Interviewer: A phenylalanine on a loop of the target, a CheW-like domain-containing protein from Paenibacillus, meets both helices of a 67-residue minibinder.

The target is: MDQIIVFKLGNEDFGLDINTIGEIQDSKKSTPLLFAEPWHEGFATIYGELYTVINLRIKLNISRQERREQDKFIILHTHKLAFVVDSVEDIASAADSVVHEPPDNPNKQVIECRYESNNRMISVLNVQALIDSTLLKASE

The starting binder is: SLSLPKQKLVIEFIEWATNILNEIDKKMKERENGEAEKPEDIITDDEIQAMLEAIVVSFKRLLKKIA

This is the structural model for those sequences.
């Protein structure tokens, strides 16, 4: 993982491997499912196909804040997923950072490492762990 | 016959799904009559598909809960 897209959830910085991201769009309205996890926010149509909308603020226990017009989608085309995030900031790399182990908190299962640079601590998400955590709970 | 807790889940689903279907019907009538206030308020077929999929998936989850 050479470069990550940096985004905000609340006041915290997170990152995803730039090579796993298909694109970034303005968020779209969706209808949350009944009888599903609170972070499962239904579906949105992107280029004629249904994508599953996942609210990362809720999934990572950052906040229960409702969706806002200024929210962004980080889109994973291969998995037909759209992650709701507060804002997309910039790109960071390990080469420009001090790399730390994941935090000792409940989100450690989906955090690969942390990058420290420019007075930011960026939690780098493990994309496959995130994807698996959405699918495993749905199958139970 | 369903237990009372399971009957409540079915009722909750029916009410929730009915509200979504009524919203779709309202928006489709507005689209047909040219009554949408803004172009972005016009419901698209893609949006209807996504709302209907939410109903279908939620129904499948209901079936698992009452099995």
């Amino acid at each position: 993982m050479d470069q990550i897209i940096v985004f905000k959830l609340g006041n915290e910085d997170f990152g995803l491997d730039i090579n796993t991201i298909g694109e970034i769009q303005d968020s779209k309205k969706s209808t949350p499912l009944l009888f599903a996890e609170p972070w499962h926010e239904g579906f949105a149509t992107i280029y004629g196909e249904l994508y599953t909308v996942i609210n990362l603020r809720i999934k990572l226990n950052i906040s229960r804040q409702e969706r806002r017009e200024q929210d962004k989608f980080i889109i994973l085309h291969t998995h037909k997923l759209a992650f709701v995030v507060d804002s997309v900031e910039d790109i960071a790399s390990a080469a420009d950072s001090v790399v730390h182990e994941p935090p000792d908190n409940p989100n450690k299962q989906v955090i690969e490492c942390r990058y420290e640079s420019n007075n930011r601590m960026i939690s780098v998400l493990n994309v496959q762990a995130l994807i698996d955590s959405t699918l495993l709970k749905a199958s139970e | 016959s369903l237990s009372l807790p399971k009957q409540k889940l079915v009722i909750e689903f029916i009410e929730w799904a009915t509200n979504i279907l009524n919203e779709i019907d309202k928006k489709m009538k507005e689209r047909e009559n040219g009554e949408a206030e803004k172009p972005e308020d016009i419901i698209t077929d893609d949006e209807i598909q996504a709302m209907l999929e939410a109903i279908v998936v939620s129904f499948k989850r209901l079936l698992k809960k009452i099995a």

What kind of evidence do we have?

Designer: Every structure and change in binding here is a computed prediction, not an observation.

Interviewer: The first round swaps binder Glu12 to Lys, in helix 1. What happens?

Designer: It scores about level with the start, which stays the running best. Either side chain rests against target Leu34, so charge seems to matter little here.

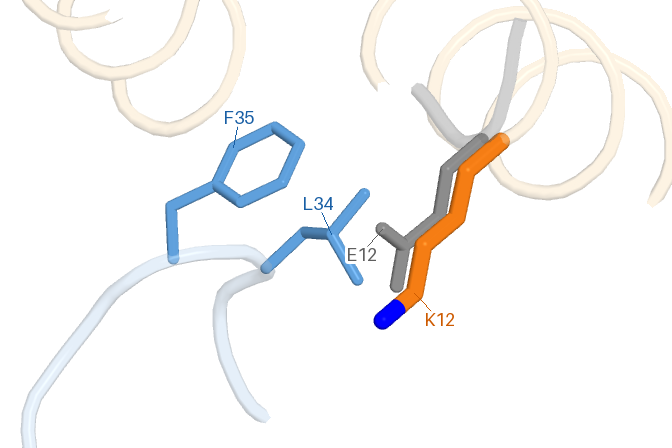
Glu12 to Lys, with the old side chain gray, the new one orange, and target Leu34 and Phe35 blue. Dashes in these pictures mark polar contacts in a single prediction; a bond that most other predictions lack is treated as absent in the text.

Interviewer: What about Ile20 to Gly in helix 1, with Leu62 to Val in helix 2?

Designer: A large predicted loss. Ile20 lies against target Thr31 and Leu62 against target Phe35, and with both shortened the binder cannot be placed reliably. Either swap could be responsible.

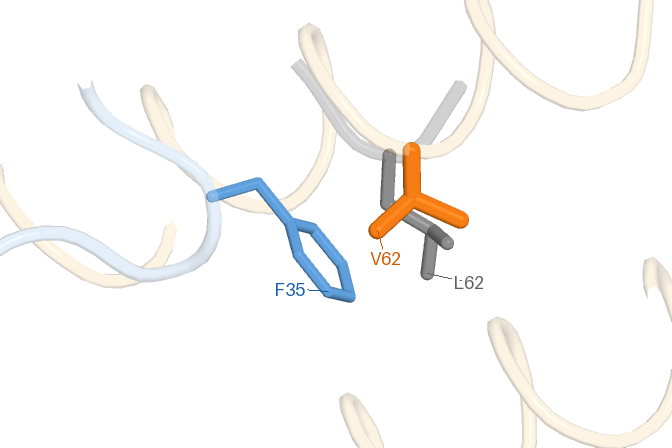
Leu62 to Val beside target Phe35.

Interviewer: And Ser58 to Ile with Leu62 to Phe, both in helix 2?

Designer: That scores far below the start. Ser58 nestles against target Leu34 and hydrogen-bonds to its backbone, which isoleucine's side chain cannot do. Added bulk may also crowd the loop, but the variant's position is uncertain.

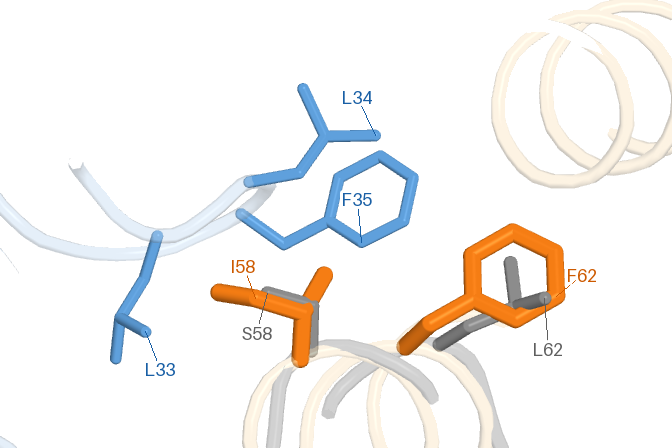
Ser58 to Ile and Leu62 to Phe, overlaid on the earlier pose, with target Leu33, Leu34 and Phe35.

Interviewer: How does Asp46 to Ala fare, early in helix 2?

Designer: It underperforms in silico. Alanine keeps the backbone hydrogen bond and packing with target Thr45 and adds target Gly48, while other binder residues trade places at target Thr31 and Phe43. These contacts don't clearly explain the loss.

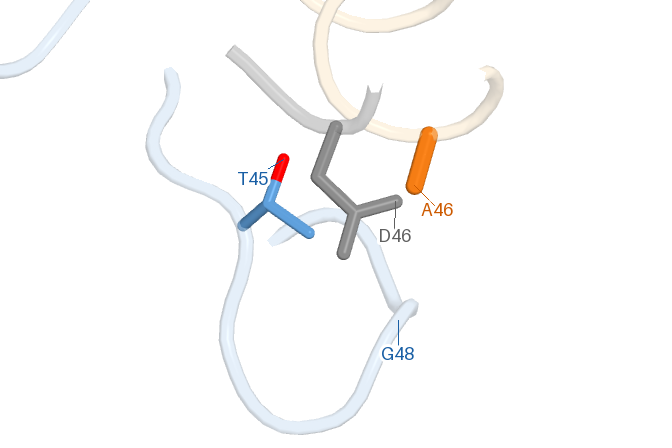
Asp46 to Ala near target Thr45 and Gly48.

Interviewer: Further along that helix, Glu53 to Asp?

Designer: It is expected to reduce affinity. Glutamate spans target Phe43 and Leu50, both on strands, whereas aspartate reaches only Leu50. The charge is unchanged, so length probably matters.

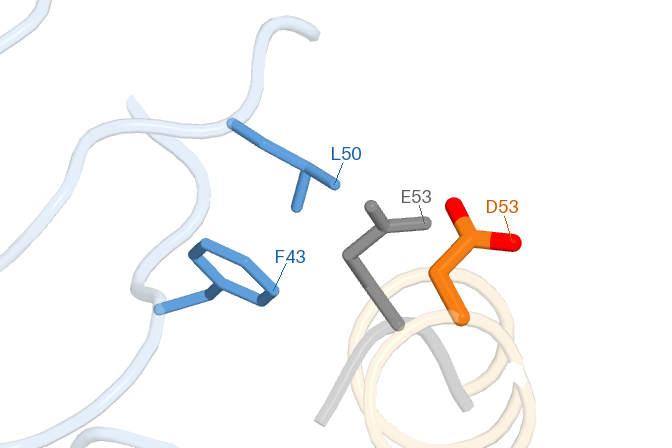
Glu53 to Asp with target Phe43 and Leu50.

Interviewer: Suppose Trp16 to Leu, in helix 1, accompanies Asp46 to Ala.

Designer: The pair is predicted to be very damaging. Tryptophan's broad ring covers target Leu33 and Leu34, but leucine retains only Leu34. Ala46 exchanges target Thr45 for Gly48, and binder Phe13 leaves target Phe35. Since Asp46 to Ala alone costs less, losing the ring probably adds harm.

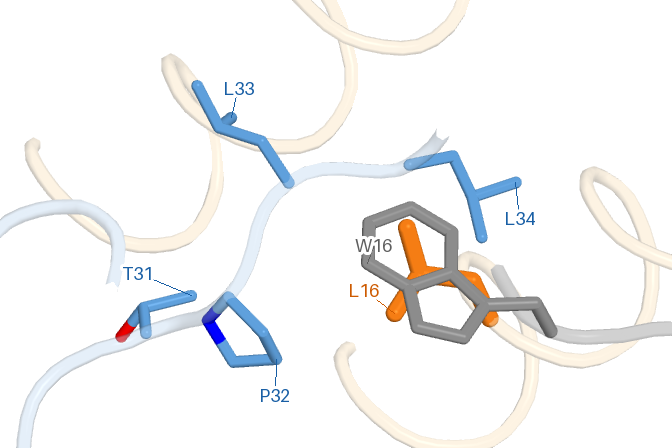
Trp16 to Leu beside target Thr31, Pro32, Leu33 and Leu34.

Interviewer: What of Glu12 to Lys together with Ile20 to Thr?

Designer: That is predicted to be tolerated, without a gain, so neither is kept. Lys12 still meets target Leu34. Thr20 lets go of target Thr31 while binder Met51 takes it up, suggesting that the isoleucine's contact is dispensable.

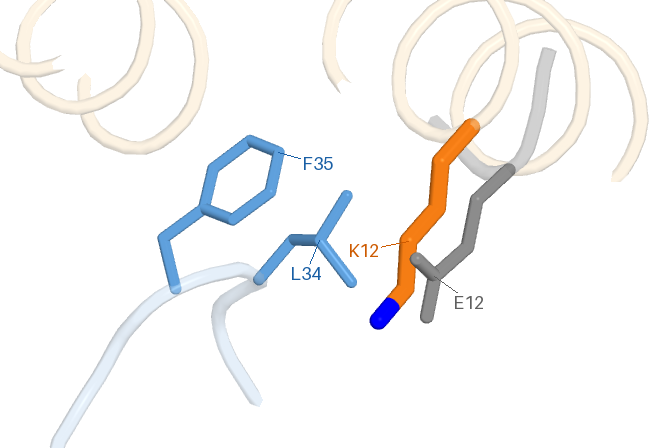
Glu12 to Lys near target Leu34 and Phe35.

Interviewer: And Ser58 to Ile on its own?

Designer: A large predicted loss, with no dependable binding arrangement. This swap therefore does its damage without Leu62 to Phe. A branched hydrocarbon presumably fits poorly where serine's small hydroxyl bonds to the backbone of target Leu34.

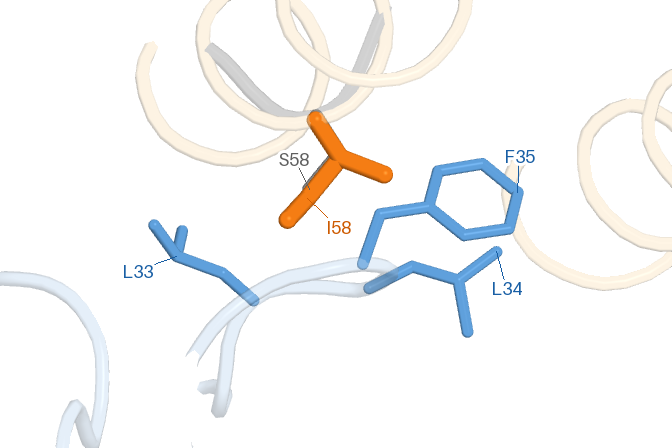
Ser58 to Ile, overlaid on the earlier pose, with target Leu33, Leu34 and Phe35.

Interviewer: The next round pairs Glu53 to Met with Leu62 to Ile.

Designer: It scores far below the start. The original residues touch target Phe43, Leu50 and Phe35, but the variant's placement is too uncertain to compare. Isoleucine, like valine, branches near the backbone and may suit position 62 poorly, though neither appears alone.

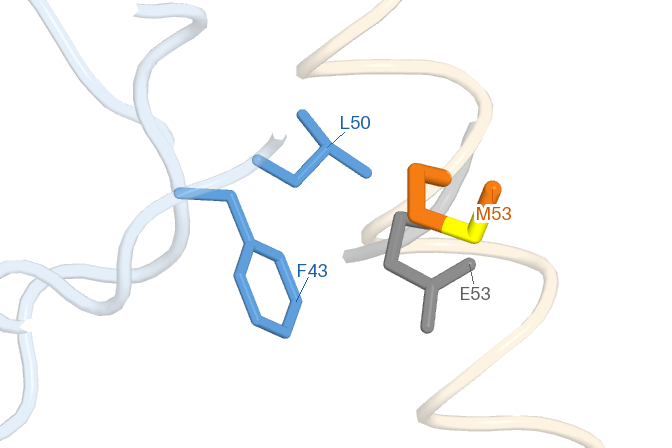
Glu53 to Met beside target Phe43 and Leu50.

Interviewer: What does Ser58 to Gly do?

Designer: It underperforms in silico, less severely than isoleucine. The hydrogen bond and packing with target Leu34 disappear, and glycine only grazes target Leu33 and Phe35. Smallness alone seems insufficient without the hydroxyl.

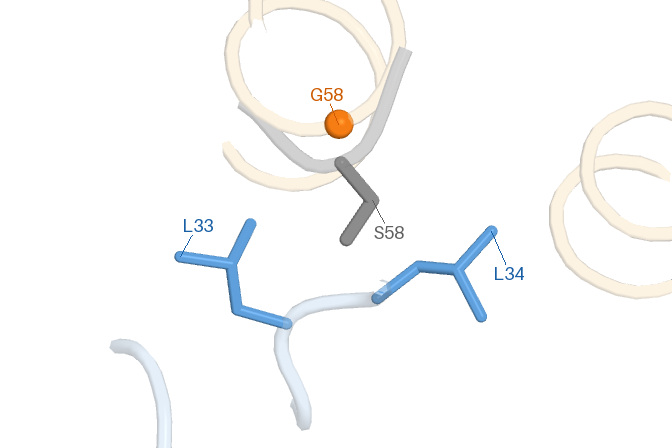
Ser58 to Gly near target Leu33 and Leu34.

Interviewer: How about Gln49 to Glu and Leu62 to Ser, both in helix 2?

Designer: Together they are expected to reduce affinity. Glu49 engages target Leu50 more fully than glutamine does, and Ser62 still touches target Phe35. However, binder Phe13 loses Phe35 and binder Trp16 loses target Leu33. Polar serine may support that hydrophobic cluster poorly, but the swaps' effects can't be separated.

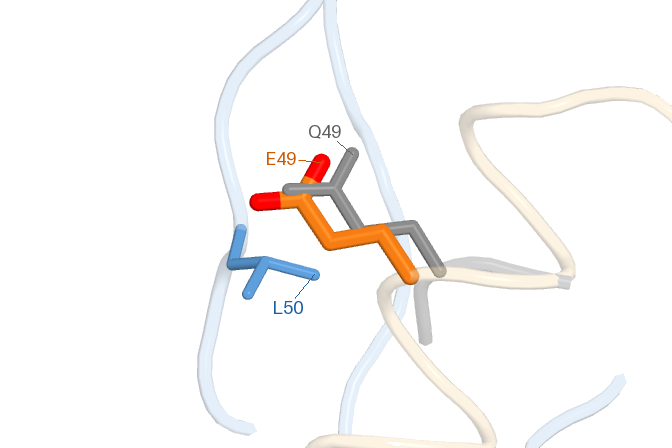
Gln49 to Glu beside target Leu50.

Interviewer: Back in helix 1, Leu9 to Gly?

Designer: A predicted loss. Leucine presses against target Phe35, which glycine hardly reaches. That likely leaves the ring less buried, and glycine may also loosen the helix.

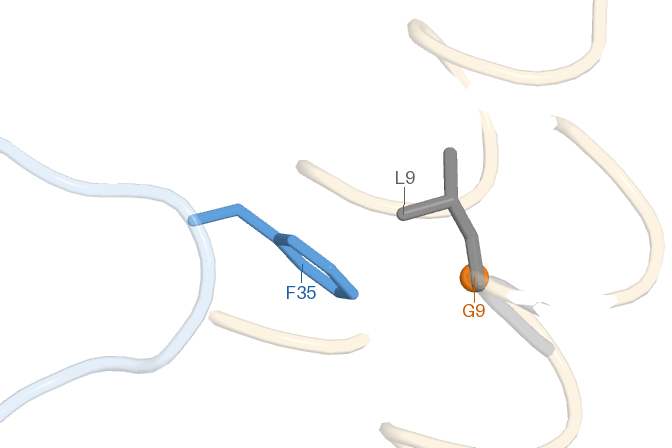
Leu9 to Gly with target Phe35.

Interviewer: And Lys65 to Tyr, near the end of helix 2?

Designer: It scores below the start. Tyrosine keeps lysine's packing against target Phe35 and adds a hydrogen bond to that residue's backbone, so the contacts leave the loss unexplained.

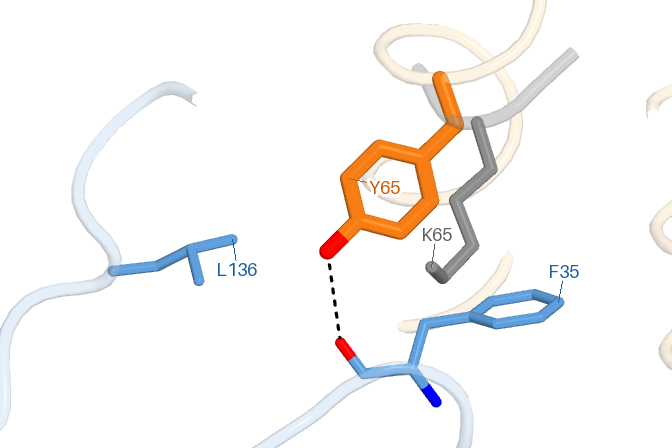
Lys65 to Tyr near target Phe35 and Leu136.

Interviewer: What about Lys29 to Glu in helix 1, with Arg61 to Leu in helix 2?

Designer: The pair outperforms the start in silico, and both swaps enter the running best. Position 29 has no stable target contact either way. Leu61 gives up arginine's hydrogen bond to the backbone of target Phe35 but still lies against Phe35 and Ala36. A compact hydrocarbon plausibly suits this greasy loop, though Glu29 may contribute indirectly.

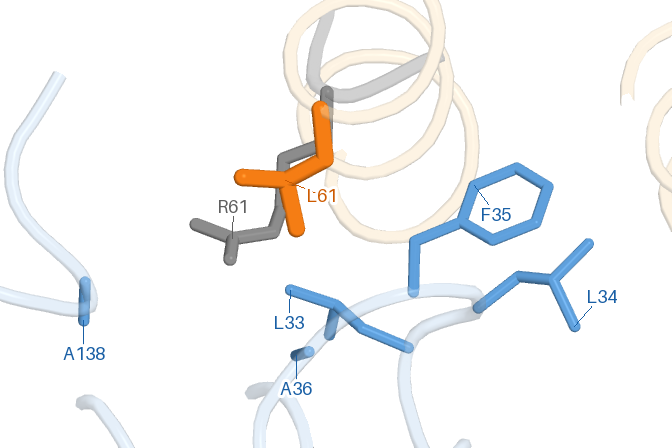
Arg61 to Leu among target Leu33, Leu34, Phe35, Ala36 and Ala138.

Interviewer: From that design, Trp16 to Leu with Leu61 to Ile?

Designer: It scores far below the running best. Trp16 covers target Leu33 and Leu34, and Leu61 covers target Phe35 and Ala36. With both changed, no trustworthy pose emerges, perhaps because each helix's hold on the loop is disturbed.

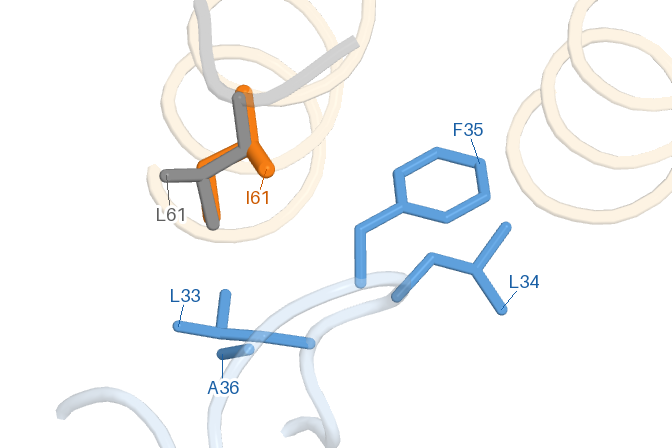
Leu61 to Ile beside target Leu33, Leu34, Phe35 and Ala36.

Interviewer: And Leu61 to Met alone?

Designer: That is predicted to be damaging. Methionine touches the same target Phe35 and Ala36, so the contacts offer no explanation. Leucine's shape or lower flexibility may matter.

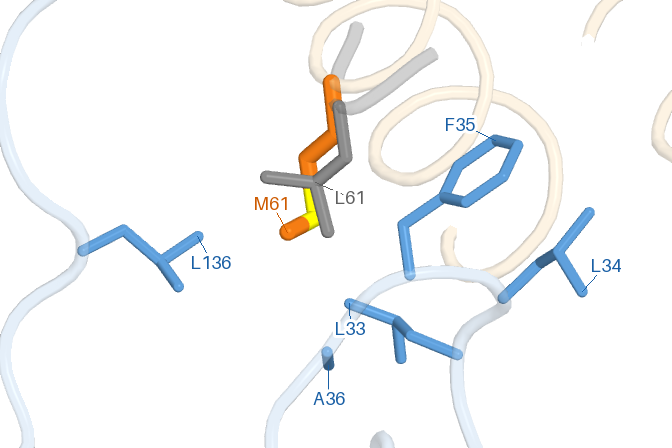
Leu61 to Met near target Phe35, Ala36 and Leu136.

Interviewer: What happens with Ile20 to Asn?

Designer: It is expected to enhance affinity and is carried into the running best. Ile20 by now only brushes target Thr31, and asparagine makes no lasting target contact. Binder Met51 takes up Thr31 and binder Ala54 shifts from there to target Phe43, while binder Ala50 eases off Phe43 and Glu12 leaves target Leu34. This repacking may help, although Met51 makes the same move in rounds without a gain.

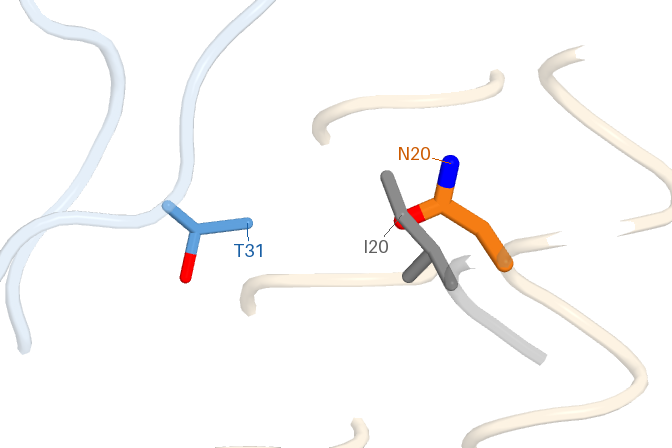
Ile20 to Asn beside target Thr31.

Interviewer: Also in helix 1, Phe13 to Leu?

Designer: A predicted loss against the new running best. Phenylalanine bridges target Leu34 and Phe35, while leucine holds only Phe35. The larger ring seems needed to cover both.

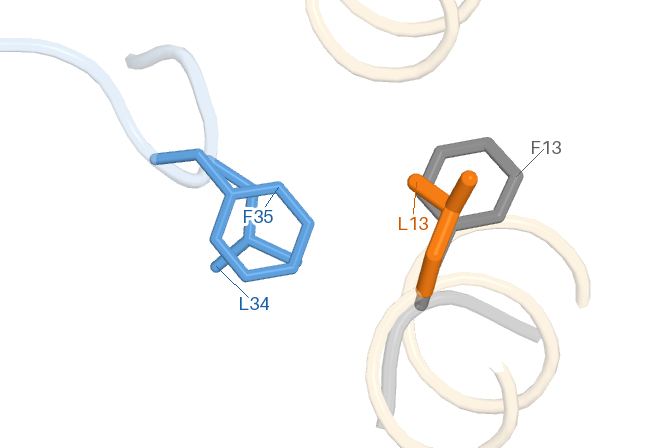
Phe13 to Leu with target Leu34 and Phe35.

Interviewer: And Ala50 to Lys with Glu53 to Met, in helix 2?

Designer: They underperform in silico. Where alanine only skims the surface, Lys50 leans on target Phe43 and Ala44, and Met53 retains target Phe43 and Leu50. Yet binder Met51, Ala54 and Val57 lose target Thr31, Phe43 and Leu33, respectively. The new side chains may nudge the helix out of its seat.

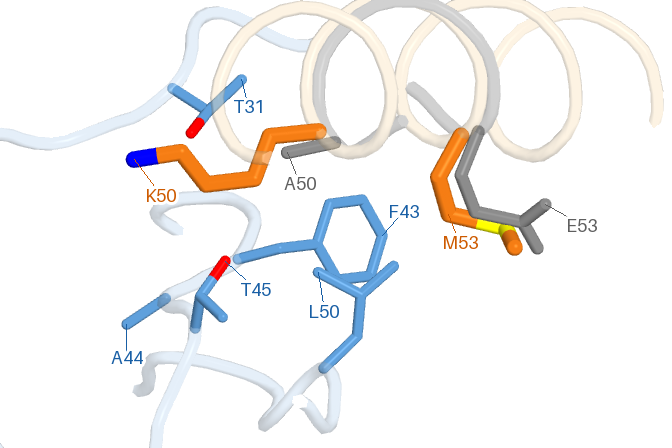
Ala50 to Lys and Glu53 to Met near target Thr31, Phe43, Ala44, Thr45 and Leu50.

Interviewer: Which design comes out best overall?

Designer: The one carrying Ile20 to Asn, Lys29 to Glu and Arg61 to Leu. It scores far above the start. In its confidently modelled interface, Leu61 also reaches target Leu136, and binder Lys64 hydrogen-bonds to the backbone of target Lys137.

Its sequence is: SLSLPKQKLVIEFIEWATNNLNEIDKKMEERENGEAEKPEDIITDDEIQAMLEAIVVSFKLLLKKIA

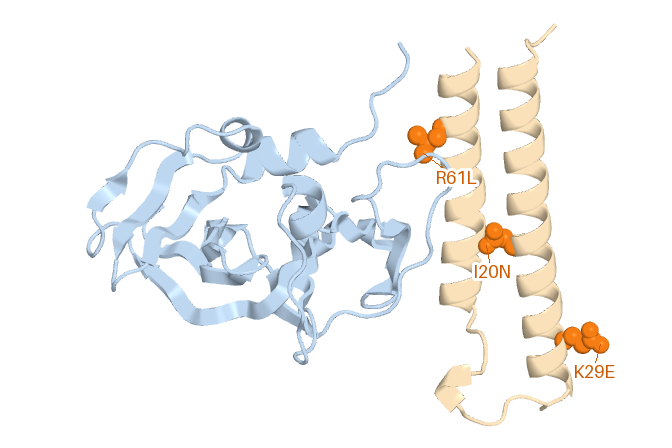
The final complex, with the target pale blue, the binder pale orange, and side chains that differ from the start as orange spheres.

Interviewer: So what does this target want from a binder?

Designer: The predictions favor a hydrophobic wrap around target Leu33, Leu34 and Phe35, with aromatic rings at binder positions 13 and 16 and leucines at 9, 61 and 62, though the evidence for 16 and 62 comes from paired swaps. Within that wrap, they favor a small serine at 58 bonding to the target backbone. Against the target's strands they prefer Asp46 and the reach of Glu53, with Ala54 and Val57 resting on target Phe43. At the binder's edges, position 12 accepts either charge, 20 does well as asparagine, and 65 does better as lysine than tyrosine. They argue against bulk at 58, glycine at 9 or 58, smaller replacements for the rings, and treating hydrophobic side chains as interchangeable at 61.